Q: How does a small helical protein hold on to a surface that mixes hydrophobic side chains, hydrogen-bonding groups and positive charges? The target is a rubredoxin-like domain-containing protein from Atribacterota.

Its sequence is: MNIDALFSLNCGMYIISSGYNGKHNGMIINALVQVTAFPNQIIASVNKESLTLEYIEKSGLFNITVLDKDAPLQLIGLFGFQTGKKIDKFSKTQFISGKNGIPIVTEHTVSYVETKVVSKLDAGTHVLFLGEVLESEFLTQEEPMTYNYYRDVKGGKVPRTAATFHPEEADKVEIERHRCTVCGYIYDSRYGDPDSGIDCGILFKDLPEDWVCPICGAGKDKFVKI

The starting minibinder, 79 residues long, is: SEGELRQIVEQLLEFEDPNDAADFLEMKAEELVANGELENVKTLGAFIMEKMDQVGDPKARKKLEFLANKLMAFVIQRQ

Structure prediction before any mutation:
């Protein structure tokens, strides 16, 4: 079995939130998909050990925040590394109360979805919640963060032994920018050039030799590293 | 334990060469990841983020930021 093949299934990057009796929590997830459109329904996979799962089960409600590509590590770390058992995460970020009473993060947010739970399935380590969409709205027109973009561009791969990991090598993998000397366009390996079929994480040296600036059509020879 | 991880991060970042401290933290992180210790990975990530803005050396701060992002990618897949 090649587990790396599972990354081709593509996932977004979201905050799932819930609450019960005036207490709230949220956590970062990637396992969410819309499954029907009439009615609009989504399914979210939530770890059984989480406080957020407890609140979803007690309230029958959850909300989804779609993070944008520029969501900072400080926001992501708040919902991914911290435990809501010790802190009120929503006291440390900008949020609104949804119509269902569940908080919605409003910084670095493309859109949000409010749901009610209609059924669940025990998947062993996780519970799958089927939610009927009650509300959905855009907050910005920014591009959504995806898990593969985050893993490949912002985080690289799973940490390796210290003997093989150096910051110079990490710098080569994470962030590389080149400026078109003709028009000023910046190729940033974090974002790629998806309109030309160039995914995020592609270094400038690995671009096809016939790749051109998407704004002005200049060749690679007109770019300088910055 | 959480208390032990905090002491290790604080000692290494306050009293040692920050580049060597970052390398040691990466070794510890890889051990926790290899053992599947999700809650300890989350705890280590939180402490790294708490302390990385206090690191004056830019190279070491960038190592710690990169390590935190790697740990987050591991955490997200298991949540």
């Amino acid at each position: 079995m090649n587990i790396d093949a599972l990354f081709s299934l593509n996932c977004g990057m979201y905050i799932i939130s819930s609450g019960y009796n005036g207490k709230h929590n949220g956590m970062i997830i990637n396992a969410l998909v819309q499954v029907t459109a009439f009615p609009n329904q989504i399914i979210a996979s939530v770890n059984k050990e989480s406080l957020t799962l407890e609140y979803i089960e007690k309230s029958g409600l959850f909300n989804i925040t779609v993070l944008d590509k520029d969501a900072p590590l400080q926001l992501i770390g708040l919902f991914g590394f911290q435990t809501g058992k010790k802190i009120d995460k929503f006291s440390k970020t900008q949020f609104i109360s949804g119509k269902n009473g569940i908080p919605i993060v409003t910084e670095h947010t493309v859109s949000y979805v409010e749901t009610k739970v209609v059924s669940k399935l025990d998947a062993g380590t996780h519970v799958l919640f089927l939610g009927e969409v009650l509300e959905s709205e855009f907050l910005t027109q920014e591009e959504p963060m995806t898990y593969n973009y985050y893993r490949d561009v912002k985080g690289g791969k799973v940490p390796r032994t210290a003997a093989t990991f150096h910051p110079e090598e990490a710098d080569k993998v994470e962030i590389e920018r080149h400026r078109c000397t003709v028009c000023g366009y910046i190729y940033d390996s974090r974002y790629g050039d998806p309109d030309s079929g160039i995914d995020c994480g592609i270094l400038f040296k690995d671009l096809p030799e016939d790749w051109v600036c998407p704004i002005c059509g200049a060749g690679k020879d007109k770019f300088v590293k910055i | 334990s959480e208390g032990e991880l905090r002491q290790i991060v604080e000692q290494l970042l306050e009293f040692e060469d920050p580049n060597d401290a970052a390398d040691f933290l990466e070794m510890k992180a890889e051990e926790l990841v290899a053992n599947g210790e999700l809650e300890n990975v989350k705890t280590l990530g939180a402490f790294i983020m708490e302390k990385m803005d206090q690191v004056g050396d830019p190279k070491a701060r960038k190592k710690l930021e990169f390590l935190a992002n790697k740990l987050m990618a591991f955490v997200i897949q298991r949540q």

A: It has to cover nonpolar surface while finding partners for the polar groups it buries. This binder mainly uses helix 4 and its C-terminal tail, with help from helix 3. All structures and binding effects here are computed estimates, untested by experiment.

Q: If N69H were the only difference from the starting binder, would binding remain the same?

A: No, it is predicted to increase. In helix 4, N69 contacts target L73 and K154 and hydrogen-bonds to Y150 and the K154 backbone. Histidine gives up that backbone bond, keeps the rest and also rests against Y150. The pose shifts, bringing binder A68 onto target L73. A ring that both packs and hydrogen-bonds probably suits the neighboring tyrosine. N69H becomes the current lead.

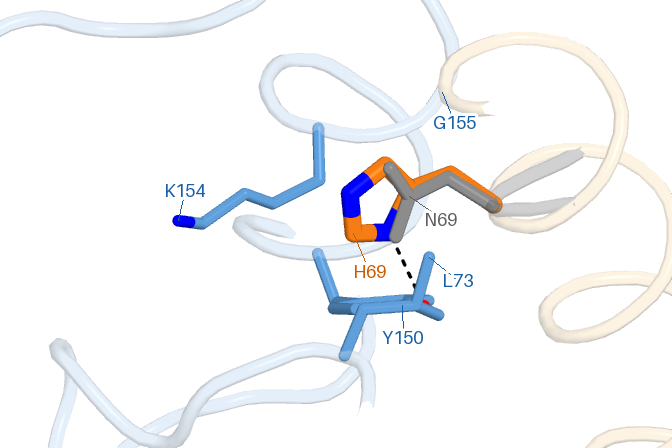
N69H with target L73, Y150, K154 and G155, showing the old side chain in gray, the new in orange and target residues in blue. Each close-up shows one of several predicted models, with close polar atoms joined by dashes; a bond that most other predictions lack is treated as absent in the text.

Q: Would the E65H variant be preferred over the current lead for engaging the target?

A: No, the lead is predicted to bind better. E65, in helix 4, only grazes target L73. Histidine makes fuller contact, and binder M72 gains target G77. These added contacts do not explain the decline, and E65 stays.

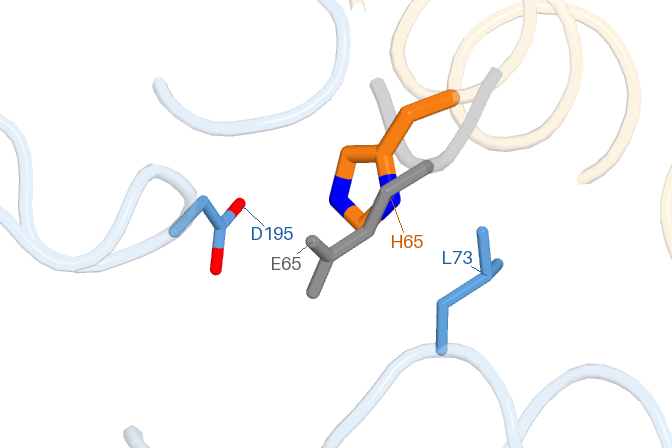
E65H with target L73 and D195.

Q: Suppose A73F were introduced into the binder. What would happen to its binding?

A: It is expected to weaken. A73, in helix 4, lies against target Y150 and R151, and its backbone hydrogen-bonds to Y147. Phenylalanine touches target F7, Y147 and R151 but loses that bond and the Y150 contact. The pose shifts and binder Q77 leaves F7, suggesting that the ring is too bulky here.

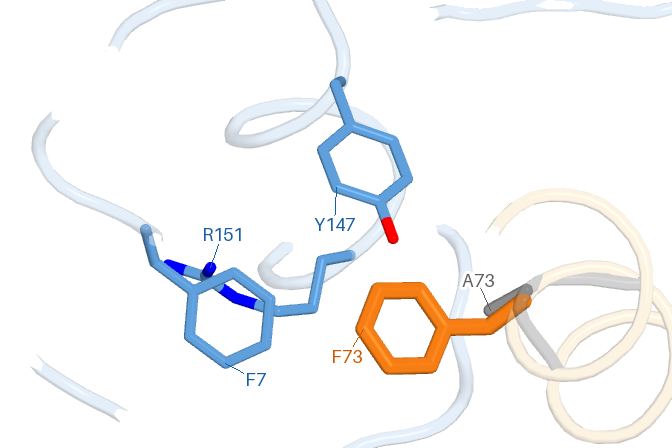
A73F with target F7, Y147 and R151.

Q: With Q79R as the only change, would binding stay the same?

A: No, predicted binding falls sharply. The binder's terminal Q79 touches target M27 and bonds through its backbone to N47 and H126. Arginine keeps M27 and H126 and bonds to the target G80 backbone, but loses N47. Binder R78 also loses its backbone bonds to N47 and H126, and binder V75 leaves target F81. Accommodating the longer, charged side chain seems to unseat the tail.

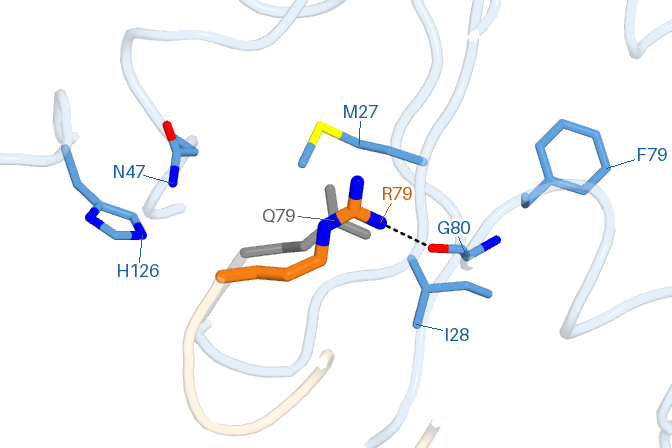
Q79R with target M27, I28, N47, F79, G80 and H126.

Q: Would H69Q be preferred over the current lead?

A: No, the lead has the better modeled binding. Glutamine still touches target L73 and K154, but loses both the packing and the hydrogen bond with Y150. The binder shifts, and its A68 parts from target L73. This supports the idea that histidine's value lies in engaging the tyrosine, and H69 stays.

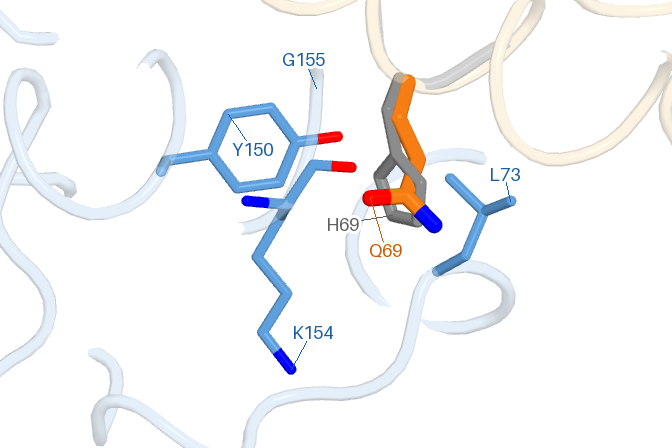
H69Q with target L73, Y150, K154 and G155.

Q: Suppose the next trial introduces A73V. What happens to binding?

A: It is predicted to improve. Valine preserves alanine's backbone bond to target Y147 and its contacts with Y150 and R151, and adds packing against Y147. Given the phenylalanine result, there appears to be room for a small branched group but not a large ring. The current lead is now N69H+A73V.

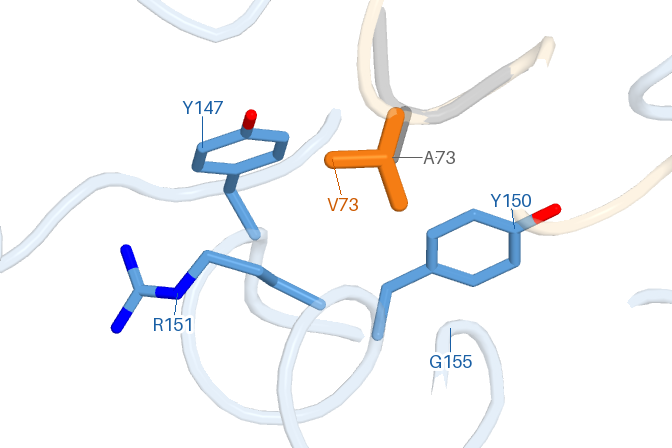
A73V with target Y147, Y150, R151 and G155.

Q: If K62R were the only difference from that lead, would binding remain the same?

A: Yes, the prediction is about the same. The pose shifts, but neither positively charged side chain makes a lasting target contact from this helix 4 position. The lead keeps K62.

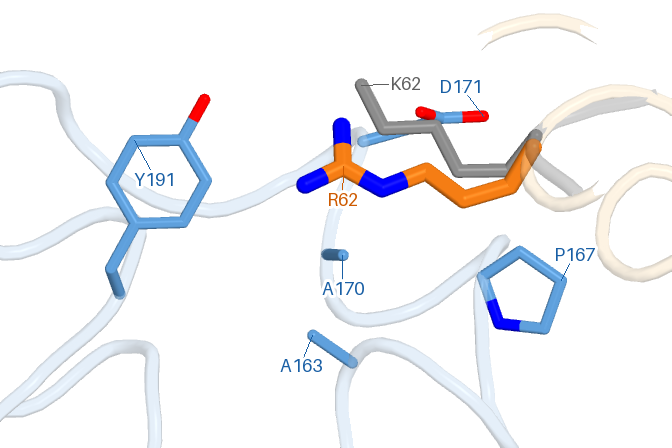
K62R with target A163, P167, A170, D171 and Y191.

Q: Would the M72I variant engage the target better than the current lead?

A: No, neither has a clear predicted advantage. From helix 4, both hydrophobic side chains contact target I76, G80, F81 and Y150. Binder E65 gains contact with target L73, and binder Q77 bonds to target Y147. Meanwhile, binder V73 and R78 lose backbone bonds to target Y147 and H126 respectively, and binder I76 leaves target Y150. The changes may offset each other, and M72 stays.

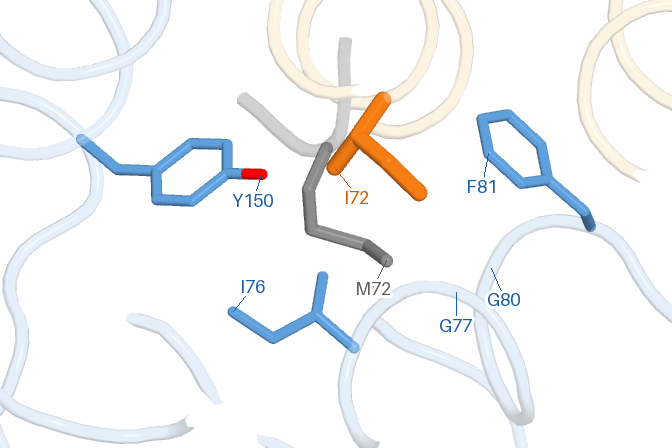
M72I with target I76, G77, G80, F81 and Y150.

Q: What would happen to binding if K63M were introduced?

A: It is expected to improve. Neither residue at this helix 4 position contacts the target steadily, so the effect appears indirect. In a shifted pose, binder K70 hydrogen-bonds to the target G155 backbone, binder Q77 to target Y147, and binder Q79 to the target I28 backbone. Binder V73 loses its bond and packing with Y147, and binder V75 leaves target F81. The new bonds may outweigh the losses, though the contacts do not show why methionine brings them about. The current lead becomes K63M+N69H+A73V.

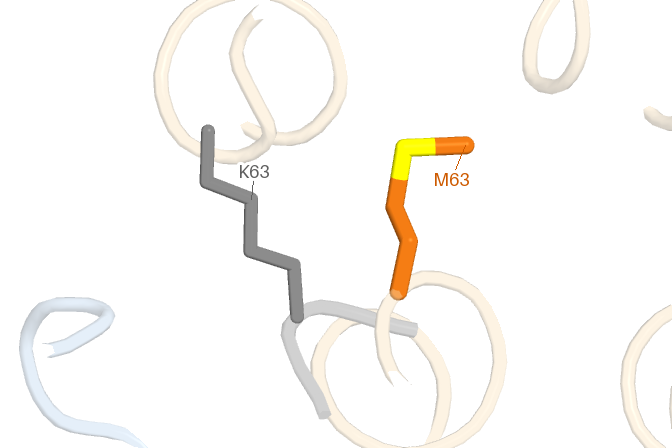
K63M, with no target residue close enough to be drawn.

Q: If K62R were made in this new lead, would binding remain the same?

A: Yes, computed binding again hardly changes. Even beside binder M63, neither lysine nor arginine finds a stable partner on the target, and the substitution is not carried forward.

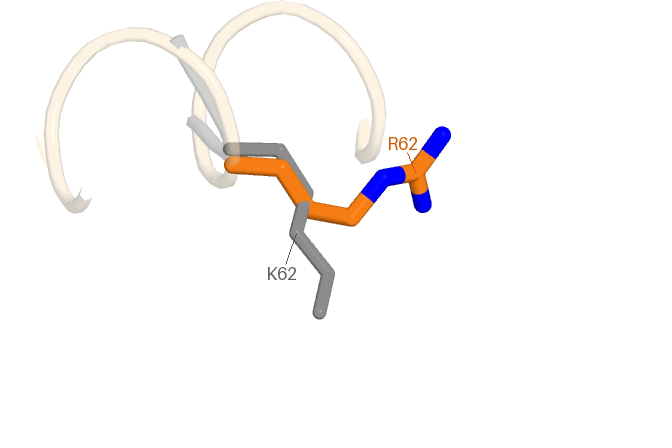
K62R, with no target residue near enough to show.

Q: Would M49Y be preferred over the current lead?

A: No, the lead is predicted to bind better. From helix 3, M49 lies across target L73, G77 and F81. Tyrosine keeps L73 and reaches Q74, but loses G77 and F81. A flexible methionine probably follows this nonpolar surface more closely than a rigid ring can, and M49 stays.

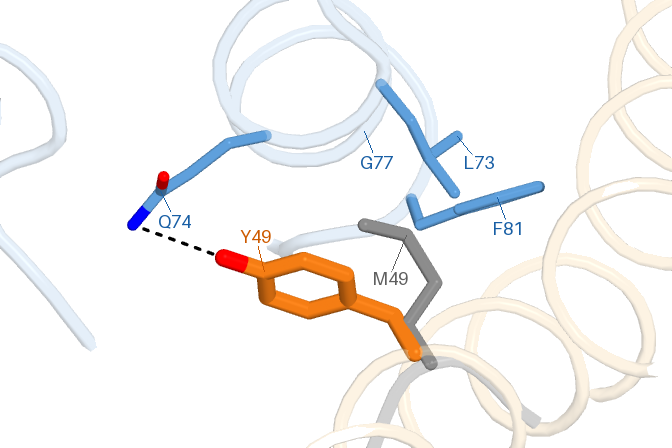
M49Y with target L73, Q74, G77 and F81.

Q: Suppose Q79L were introduced. What would happen to binding?

A: It is expected to weaken. Leucine keeps the tail's backbone bond to target H126, but its nonpolar side chain cannot replace glutamine's bond to the target I28 backbone. Binder I76 gains contact with target M13, apparently too little to compensate. Together with Q79R, this suggests that the site suits a neutral amide.

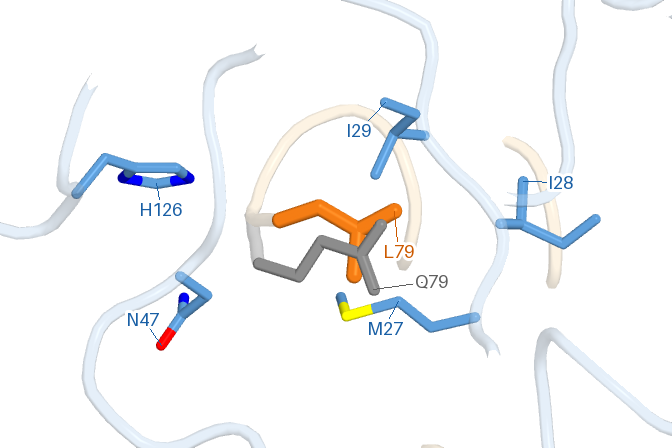
Q79L with target M27, I28, I29, N47 and H126.

Q: If L71F were the only difference from the current lead, would binding remain the same?

A: No, it is predicted to decrease. Leucine and phenylalanine both meet target F81 from helix 4. Elsewhere, binder N19, M49 and V73 pick up target K157, Q74 and Y147 respectively. However, binder Q77 loses its contact with target F7 and its bond to Y147, and binder Q79 loses its bond to the target I28 backbone. The larger ring may disturb how the binder's C-terminal end sits, and L71 stays.

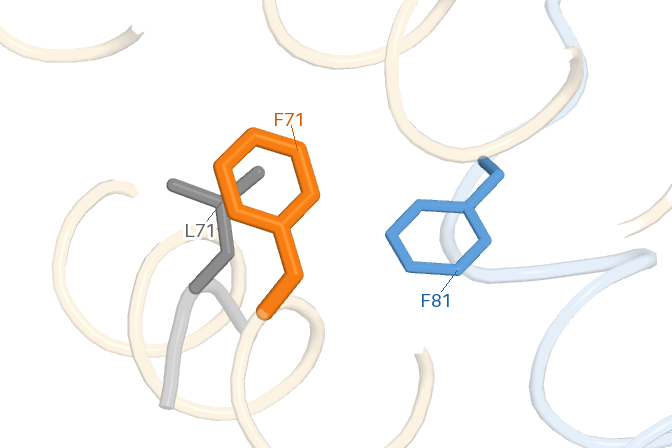
L71F with target F81.

Q: Would the G45I variant be preferred for engaging the target?

A: No, the current lead is predicted to bind far better. G45, in helix 3, only brushes target F81. Isoleucine presses against that ring, but the pose shifts. Binder L71 leaves F81, binder M49 leaves target G77, and the salt bridge between binder E2 and target K86 breaks. Glycine's lack of a side chain probably leaves the room that F81 needs, and G45 stays.

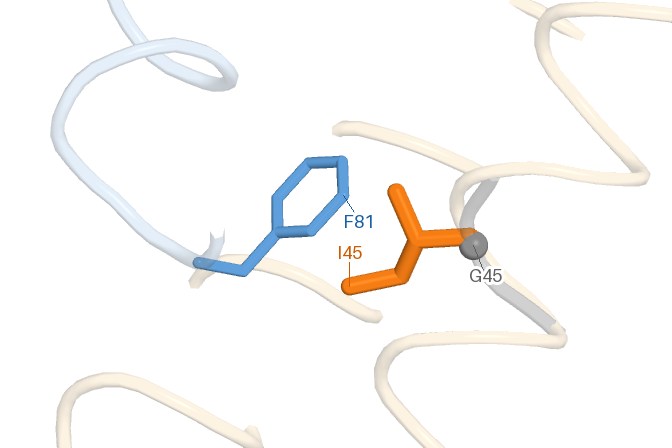
G45I with target F81.

Q: Suppose a trial introduces N19Y. What happens to binding?

A: Little change is expected. N19, in helix 2, makes only glancing contact with target K157 and V158, and tyrosine merely skims target I215 instead. This position seems too peripheral for the ring to add much, and the lead keeps N19.

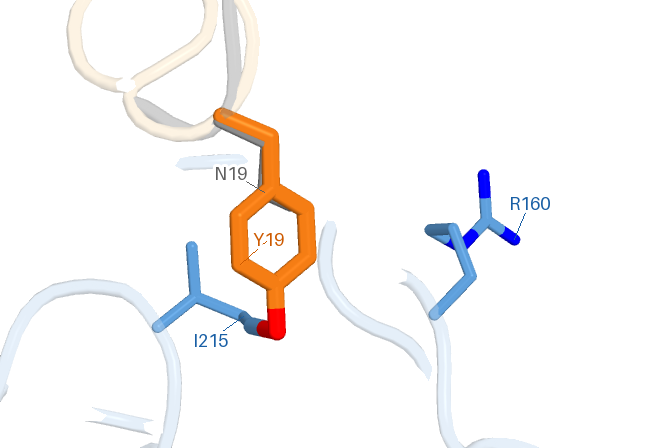
N19Y with target R160 and I215.

Q: With M52L as the only substitution, would binding stay the same?

A: Yes, modeled binding is about the same. M52, in helix 3, rests on target L73, whereas the shorter leucine scarcely reaches L73 and Q74. Binder N19 gains target K157, and binder M49 trades target G77 for Q74. These small changes appear to balance, and M52 stays.

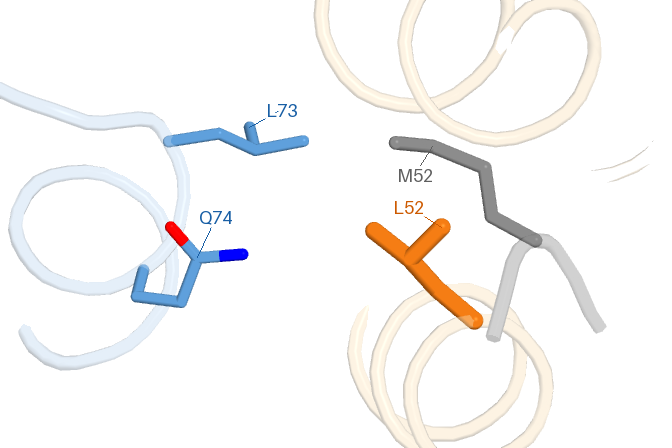
M52L with target L73 and Q74.

Q: Which design comes out best overall?

A: K63M+N69H+A73V, which is predicted to bind far better than the starting binder and has a confidently modeled interface.

Its sequence is: SEGELRQIVEQLLEFEDPNDAADFLEMKAEELVANGELENVKTLGAFIMEKMDQVGDPKARKMLEFLAHKLMVFVIQRQ

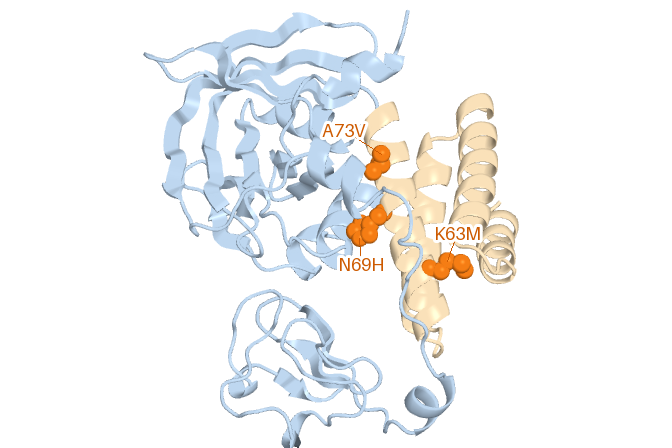
The whole final complex, with the target in pale blue, the binder in pale orange and the side chains of K63M+N69H+A73V as orange spheres.

Q: What does this target want from a binder?

A: The predictions favor nonaromatic hydrophobic side chains over the patch around target L73 and F81: methionine at binder position 49, leucine at 71, and methionine or isoleucine at 72, with glycine at 45 leaving space. Near target Y150, they favor histidine at 69, which both packs and hydrogen-bonds, and a compact valine at 73. Binder I76 covers target I28, N30 and Y147, though no trial varies it.

Polar contacts surround this core. Binder E2 pairs with target K86, and binder K70, Q77 and Q79 supply hydrogen bonds, with a neutral amide favored at 79. Methionine at 63 appears to help indirectly.

The predictions disfavor large aromatic rings at binder positions 49, 71 and 73, bulk at 45, histidine at 65, glutamine at 69, and arginine or leucine at 79. A new local contact seems to be of little use when it dislodges others across the interface.